A binding site that mixes charged and oily groups poses a problem of balance: carboxylates give up their water only at a cost and need polar partners in return, while nearby nonpolar side chains need close-fitting cover. A carrier domain-containing protein from Desulfovibrio presented such a surface to an antibody Fv. All structures here were computed, and every change in binding reflects a model's assessment of the interface, not a measurement.

Target: MRYDEISLKVREIVAHLFERDAATLSDDTLLMQDLPCESIDLLEVGVQLGATFHIFVDEERAFLRSLRYQLASAPDAAAFLREHYGHLDEARRQQLAAYYTDADGMALQSPLTLGDIAHWVEQALAATRQDA

Starting Fv: VH: QVQLQQSDAELVKPGASVKISCKASGYTSTLVSFHWVKQKPEQGLEWIGYILLRNGNTKYNEKFKGKATLTADKSSSTAYMQLNSLTSEDSAVYFCKMSPQNYWGQGTTLTVSS VL: DIVMTQSQKFMSTSLGNRVSVTCKASQNIYNFLAWFQQKPGQSPKTLIYSATTRHSGVPDRFTGSGSGTDFTLTINNVQSEDLAEYFCQQYFDSPLTFGGGTKLEIK

A model of the two together, with the target as the first chain:
């Protein structure tokens, strides 16, 4: 499945769940701020992703859950992100590291985007194909 | 350089309301929040809450629910805090602080006097 | 609410000395701690975030240490411009809370 098809399906799932027009969503849409999504809503997003793509959804990595804690506990944020968040490109990993470790401490909102989810799904589908 | 410019000092009577502004310039982040902090010499610093500039989402310290109302205008990069039903206990310096990048406004002194 | 305790309200020192300001959290806050400096008549300035990371432009004589519940701001080679009040703040969980402050005085 091509990335643009994956991204479209992710936007359609989220548009349906949050009663939005999919045309107003993009890879840059912030789930927790723009919809807005709450933590419990991510459970339903996970269920729909699993059903749509026929995959097991690792919500910790797909939704950046607990990333704030993980980076606070990591001696090297960049290395941690490369090891555990390899579905994200280097620019995005640097942005997340800066958001949680180099910025001040009052930024309490998750920076999760639809693009982050779509890239995770792309990696998960590629891994399933290799096993076959 | 990030700069936060707050509105001028206010002298008001008990029972009134005021609206304090905080205008940001020079920031580069797309996910900006404004935090508000109350400072009284004898009581130290208290966090009031924050507002996210992008969509107006707020979070309040329970102590200030009903006292403070946070709003923002994305087009002017300005956050506002309205304080209602003022008493002498509300006399303080109020700071805004931007997050991320961690810059403070100059403070707005509120004096509530009969 | 997470209580931040700065047990010393006042500290006195001489120029060139080393001083340590302590801060204790009522629960584990990992490294989600900031230190602020407030000079008389001014707004606070951020010195340290993430418990140990100096904010841009902060002299290296300011160092932060600790994690979990016990944190320290150390000022080496105290200068006259370091006359200020120093606050810790946790940003692990809402409501964000501050320590009571420590005023540094020069004899």
């Amino acid at each position: 499945m091509r990335y643009d098809e994956i991204s479209l399906k992710v936007r359609e799932i989220v548009a349906h769940l949050f009663e939005r027009d999919a045309a107003t969503l993009s890879d840059d849409t912030l789930l927790m701020q723009d919809l807005p999504c709450e933590s419990i809503d991510l459970l339903e997003v996970g269920v729909q992703l699993g059903a749509t793509f026929h995959i097991f959804v690792d919500e910790e990595r797909a939704f950046l859950r607990s990333l704030r804690y993980q980076l606070a506990s990591a001696p090297d944020a960049a290395a941690f992100l490369r090891e555990h968040y390899g579905h994200l490109d280097e620019a995005r990993r640097q942005q997340l590291a800066a958001y949680y470790t180099d910025a001040d401490g009052m930024a309490l909102q998750s920076p999760l985007t639809l693009g982050d989810i779509a890239h995770w799904v792309e990696q998960a589908l590629a891994a399933t194909r290799q096993d076959a | 350089q990030v700069q936060l410019q707050q509105s001028d000092a206010e002298l008001v009577k008990p029972g009134a309301s005021v609206k304090i502004s905080c205008k940001a310039s020079g920031y580069t982040s797309t996910l900006v929040s404004f935090h508000w902090v109350k400072q009284k010499p004898e009581q130290g610093l208290e966090w009031i809450g924050y507002i996210l500039l992008r969509n107006g989402n707020t979070k309040y310290n329970e102590k200030f629910k009903g006292k403070a109302t946070l709003t923002a205008d994305k087009s002017s990069s300005t956050a506002y805090m309205q304080l209602n039903s003022l008493t002498s206990e509300d006399s303080a310096v109020y700071f805004c602080k931007m997050s991320p990048q961690n810059y403070w406004g100059q403070g707005t002194t509120l004096t509530v006097s009969s | 609410d997470i209580v931040m305790t700065q047990s010393q309200k006042f500290m006195s020192t001489s120029l060139g000395n080393r001083v340590s300001v302590t801060c204790k959290a009522s629960q584990n806050i990992y490294n989600f701690l900031a230190w602020f400096q407030q000079k008389p008549g001014q707004s606070p300035k951020t010195l340290i975030y993430s418990a140990t990371t100096r904010h841009s432009g902060v002299p290296d004589r300011f160092t932060g240490s600790g994690s979990g519940t016990d944190f320290t701001l150390t000022i080496n080679n105290v200068q006259s411009e370091d006359l200020a009040e120093y606050f810790c703040q946790q940003y692990f969980d809402s409501p964000l809370t501050f320590g009571g402050g420590t005023k540094l005085e020069i004899k």

Antibody residues are marked HC (heavy chain) or LC (light chain) and numbered sequentially along each chain; unmarked residues belong to the target.

In the starting model, CDR-H3 met the loop residue D104, and CDR-H2 reached Q33, D34 and Q109. The light chain lay against the helix bearing R68, Y69 and A72, and both chains touched M106. Each variant was built from, and compared with, the best design so far, called the working design.

The first replacement, LC T53N, changed a CDR-L2 threonine that had no steady target contact. The variant was predicted to bind about as well as the starting design, which was retained. No reliable pose emerged to show what the asparagine did.

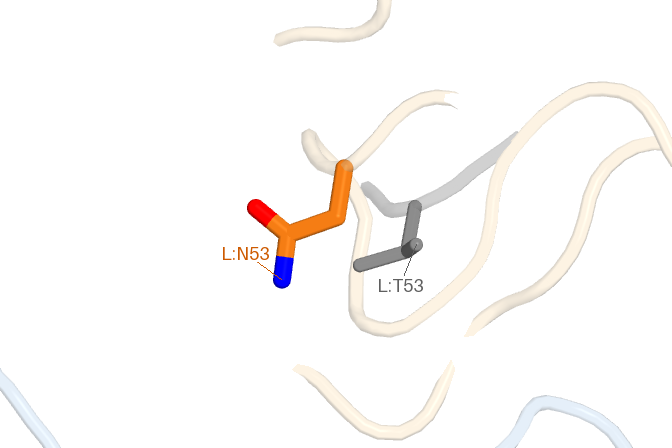
LC T53N is shown with the old side chain gray and the new one orange; target residues, blue in these close-ups, are too distant to appear. Only one of the repeated predictions is pictured each time, with dashes for its possible hydrogen bonds; the text counts only contacts that most of the models share.

LC F32Y added a hydroxyl to a CDR-L1 ring that rested on R68 and A72. Its computed effect was unfavorable. The pose was uncertain, so a poor fit for the hydroxyl remained only a possible explanation.

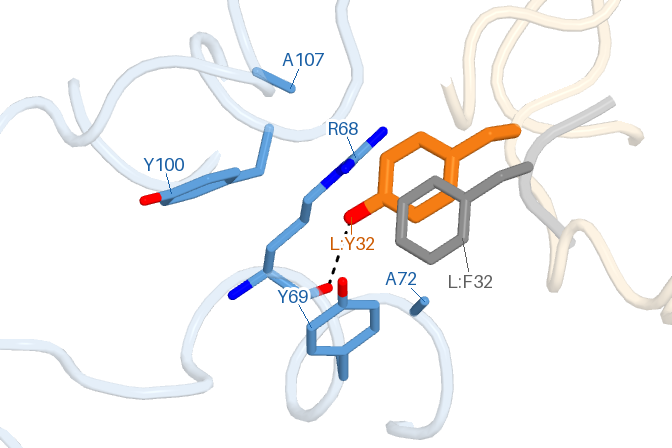
LC F32Y is shown with target R68, Y69, A72, Y100 and A107.

HC Q101K and HC N102K put two lysines into CDR-H3, where the glutamine had no stable contact and the asparagine lay against D104. In this binder, the pair reduced predicted binding. Positive charge near an acidic loop was evidently not enough, but the model gave no dependable pose and neither lysine could be singled out.

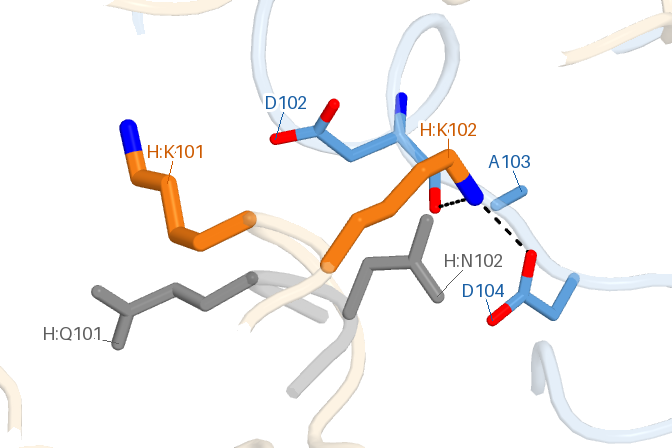
HC Q101K and HC N102K are shown with target D102, A103 and D104.

LC F92L changed a CDR-L3 residue that touched Y69 and hydrogen-bonded to R68 through its backbone. The computed verdict was neutral, and phenylalanine stayed. Leucine preserved both interactions, suggesting that a ring was dispensable here. Elsewhere, HC H35 gained contact with G105 and HC Y50 lost L108.

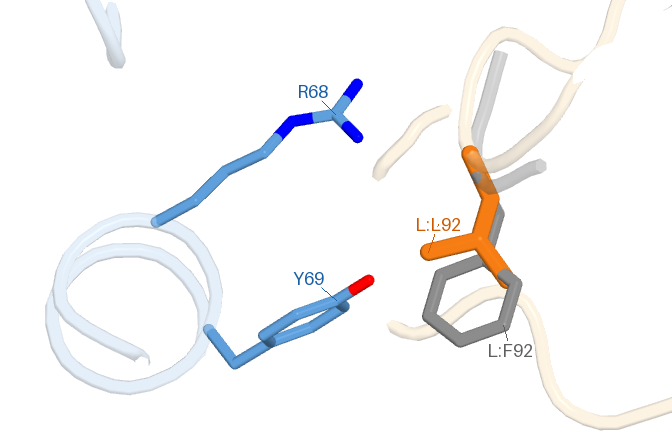
LC F92L is shown with target R68 and Y69.

HC N102S shortened the side chain lying against D104. This variant was expected to bind more tightly and became the working design. Serine kept the contact and added a hydrogen bond to D104, although LC S50 lost its bond to the T101 backbone. The shorter side chain probably placed a donor where the aspartate could use it.

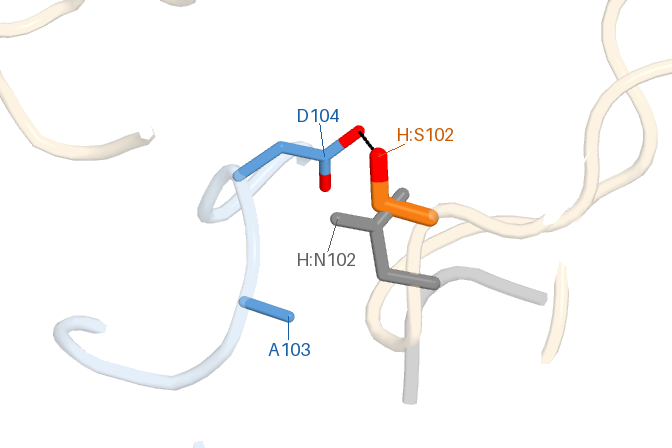
HC N102S is shown with target A103 and D104.

HC Q101K was next made alone, at a glutamine that now grazed A103. The predicted effect was strongly unfavorable. Without a trustworthy pose, the contacts offered no explanation.

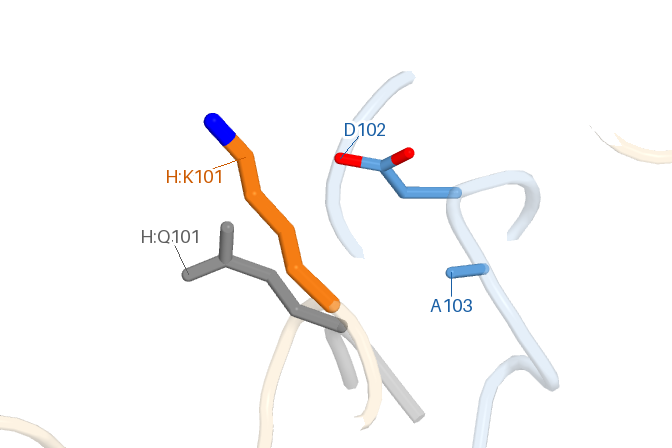
HC Q101K, overlaid on the earlier design's pose, is shown with target D102 and A103.

HC L52F enlarged a CDR-H2 leucine that contacted Q33 and Q109. It left modelled binding essentially unchanged and was not adopted. The ring kept only Q33, while HC T30 and HC L31 reached Q95 and HC R54 bonded to the D28 backbone. These gains and losses may have cancelled.

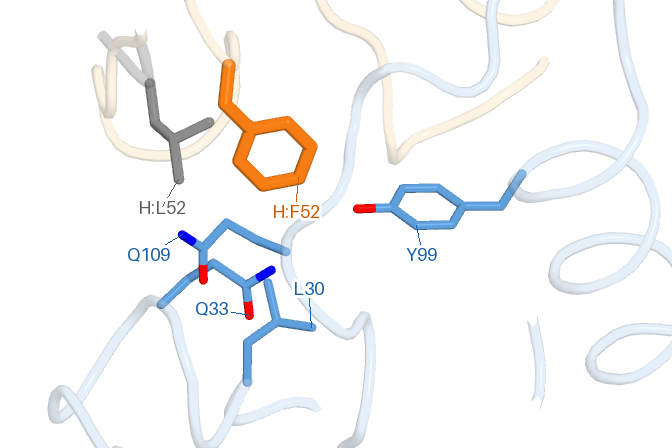
HC L52F is shown with target L30, Q33, Y99 and Q109.

HC S29F was combined with LC F92R. The CDR-H1 serine had no steady partner, whereas the phenylalanine touched Y69 and bonded to R68 through its backbone. The prediction was a gain, and both replacements entered the working design. HC F29 settled against A98 and Y99, and HC P100 also met Y99, although HC S99 lost its hydrogen bond to D104. LC R92 kept only the backbone bond. Added nonpolar cover around Y99 was a plausible cause, but neither replacement was tested alone.

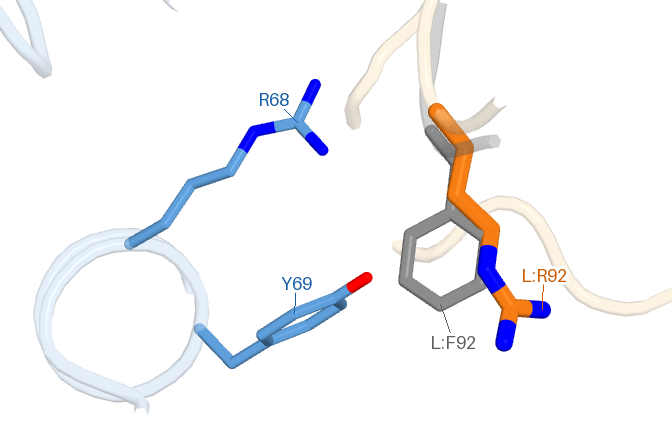
LC F92R is shown with target R68 and Y69.

HC S102A, LC F32I and LC D93S were made together. The serine had bonded to D104, the ring had covered R68, Y69 and A72, and the aspartate had only brushed Y69. The variant was predicted to bind far more weakly. No reliable pose was found; removing both a hydrogen-bond donor and a broad packing surface may have been too costly.

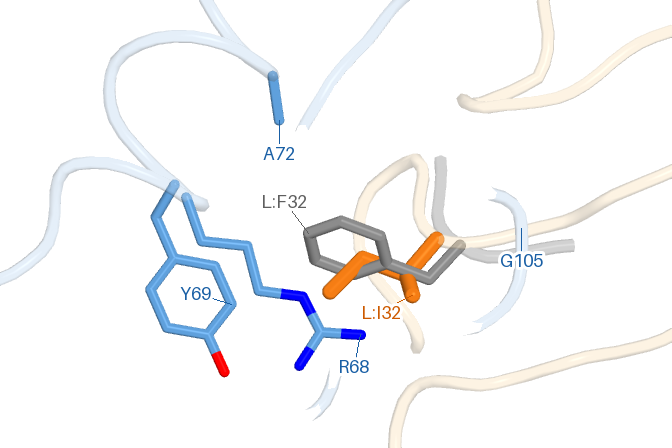
LC F32I is shown with target R68, Y69, A72 and G105.

HC S102P changed the same serine, while LC Y91H changed a CDR-L3 tyrosine that covered D104 and G105 and made a backbone bond to R68. The combination was computed to be unfavorable. Proline, which has neither a hydroxyl nor a backbone NH, lost D104 and scarcely reached D102. Histidine kept R68 and D104 but lost G105. Either loss could have mattered.

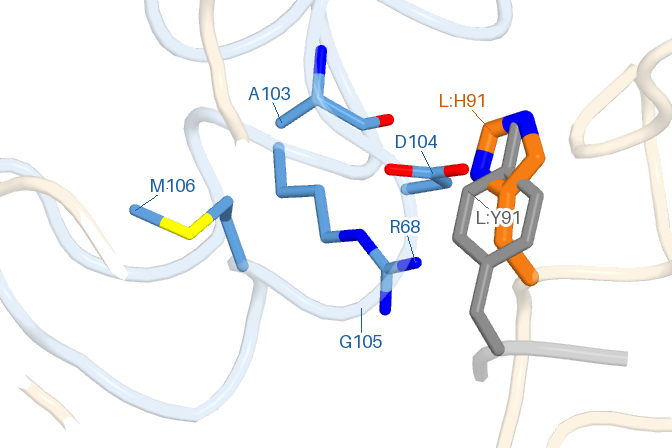
LC Y91H is shown with target R68, A103, D104, G105 and M106.

HC S102T added a methyl group to the serine at D104, and LC Y30W enlarged a CDR-L1 ring resting on Y69. Together they lowered predicted binding. Both new residues kept the old interactions, and HC R54 gained a bond to the D28 backbone, so the contacts did not explain the decline.

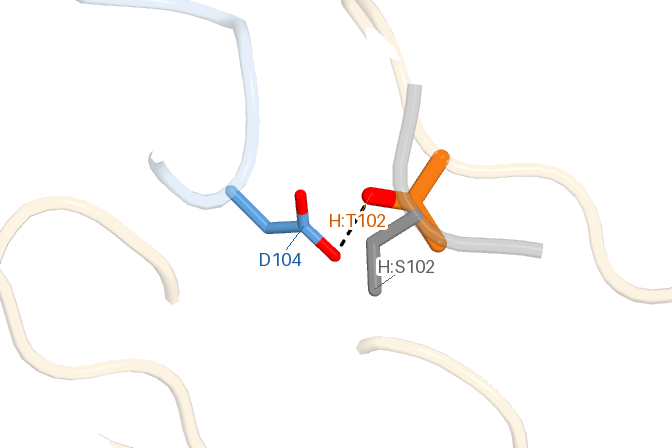
HC S102T is shown with target D104.

HC F29L and HC S102H altered the ring on A98 and Y99 and the serine bonded to D104. The computed result was a large loss. Leucine made no lasting contact, HC P100 left Y99, and histidine bonded to D102 instead of D104. HC H35 and HC S99 picked up D104, but apparently could not compensate.

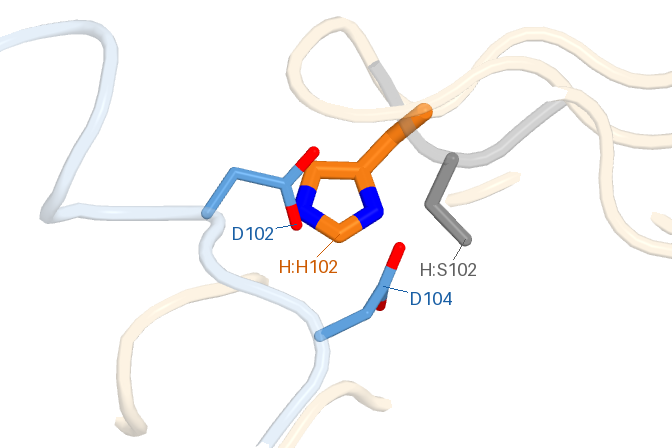
HC S102H is shown with target D102 and D104.

HC Q101K was made alone in the present working design, where the glutamine lacked a steady contact. The variant was expected to bind less tightly. Lysine lay against D102 without forming a salt bridge, while HC F29 lost A98 and Y99 and HC P100 lost Y99. The new contact may have come at the expense of that packing.

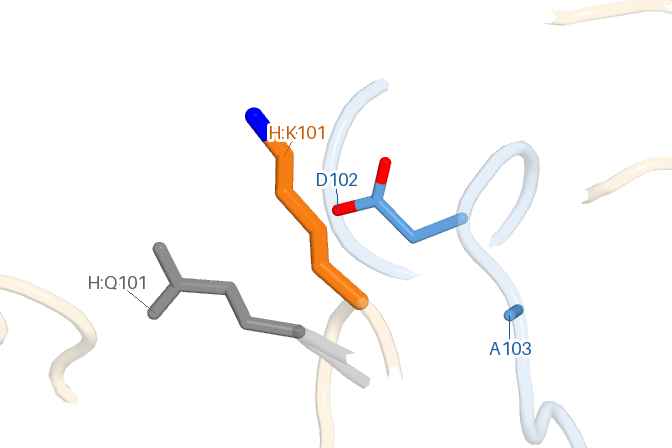
HC Q101K is shown with target D102 and A103.

LC R92Y and LC L96V changed two CDR-L3 residues, the arginine whose backbone bonded to R68 and a leucine touching M106. Their modelled effect was unfavorable. Tyrosine kept the bond and reached Y69, but LC Y30 lost its own contact there; valine still touched M106. One ring may simply have displaced another, though the shorter valine could also have contributed.

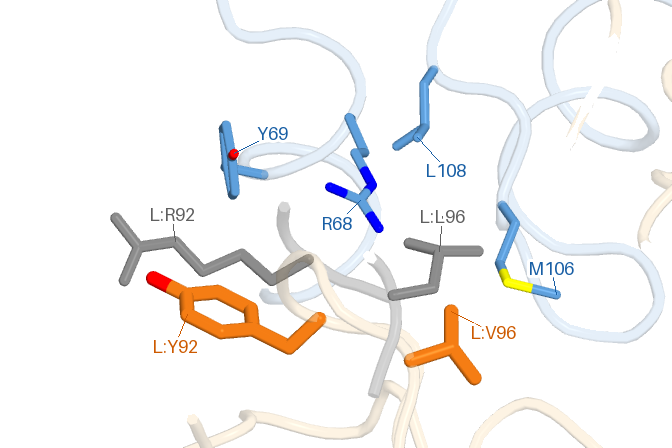
LC R92Y and LC L96V are shown with target R68, Y69, M106 and L108.

HC S33L, HC Q101K and LC S94L changed residues in CDR-H1, CDR-H3 and CDR-L3, none of which had a steady target contact. The set improved predicted binding and was carried forward. HC L33 packed against M106 and Q109, and LC L94 against L108. HC L31 moved from Y99 to M106, and HC F29 lost A98 and Y99. D104 gained hydrogen bonds from HC S99 and from the backbones of HC K101 and HC S102. Since the lysine had been unfavorable alone and bonded here through its main chain, better nonpolar cover from the leucines was the likelier explanation, although no variant isolated them.

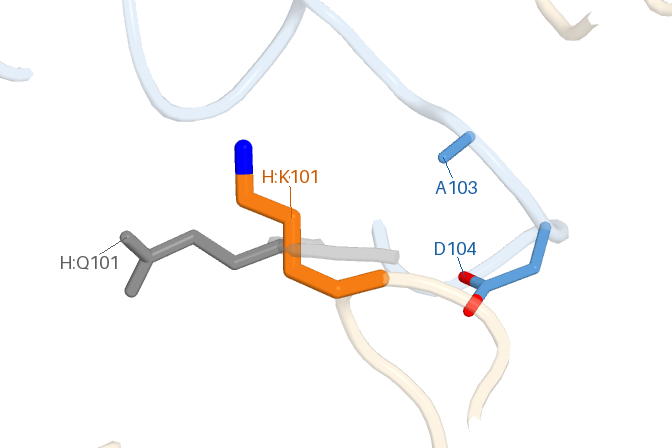
HC Q101K is shown with target A103 and D104.

This was the best design overall, carrying HC S29F, HC S33L, HC Q101K, HC N102S, LC F92R and LC S94L. It was predicted to bind far better than the start, with moderate confidence in the modelled interface.

Final Fv: VH: QVQLQQSDAELVKPGASVKISCKASGYTFTLVLFHWVKQKPEQGLEWIGYILLRNGNTKYNEKFKGKATLTADKSSSTAYMQLNSLTSEDSAVYFCKMSPKSYWGQGTTLTVSS VL: DIVMTQSQKFMSTSLGNRVSVTCKASQNIYNFLAWFQQKPGQSPKTLIYSATTRHSGVPDRFTGSGSGTDFTLTINNVQSEDLAEYFCQQYRDLPLTFGGGTKLEIK

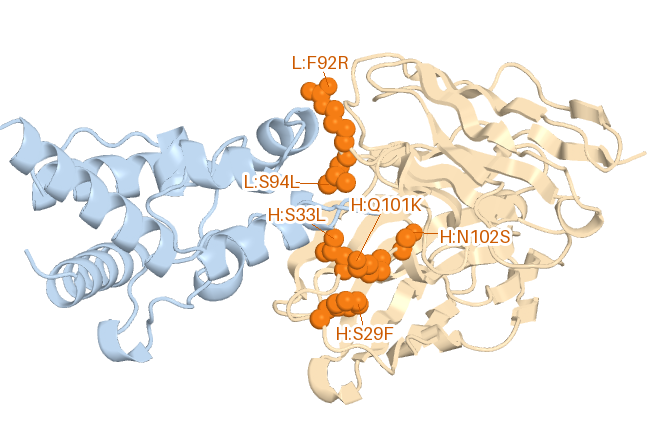
The final complex is shown with the target pale blue, the antibody pale orange and side chains that differ from the start as orange spheres.

For this target, the predictions favored hydrogen-bond donors around D104, particularly a small serine at HC 102, the only replacement that helped on its own. They also favored, as part of a set, leucines at HC 33 and LC 94 covering M106 and L108. Aromatic residues at LC 30, LC 32 and LC 91 lay along the R68 helix and the adjoining loop, while the backbones of LC 91 and LC 92 held R68. On the heavy-chain side, HC R54 paired with D34, HC N55 bonded to the Q33 backbone and HC Y50 to Q109, though these three were never varied.

The predictions argued against a hydroxyl on LC F32, against lysine in CDR-H3 without accompanying nonpolar changes, and against every combination that removed HC S102. Overall, they favored compact polar groups at the aspartate and close nonpolar packing beside it.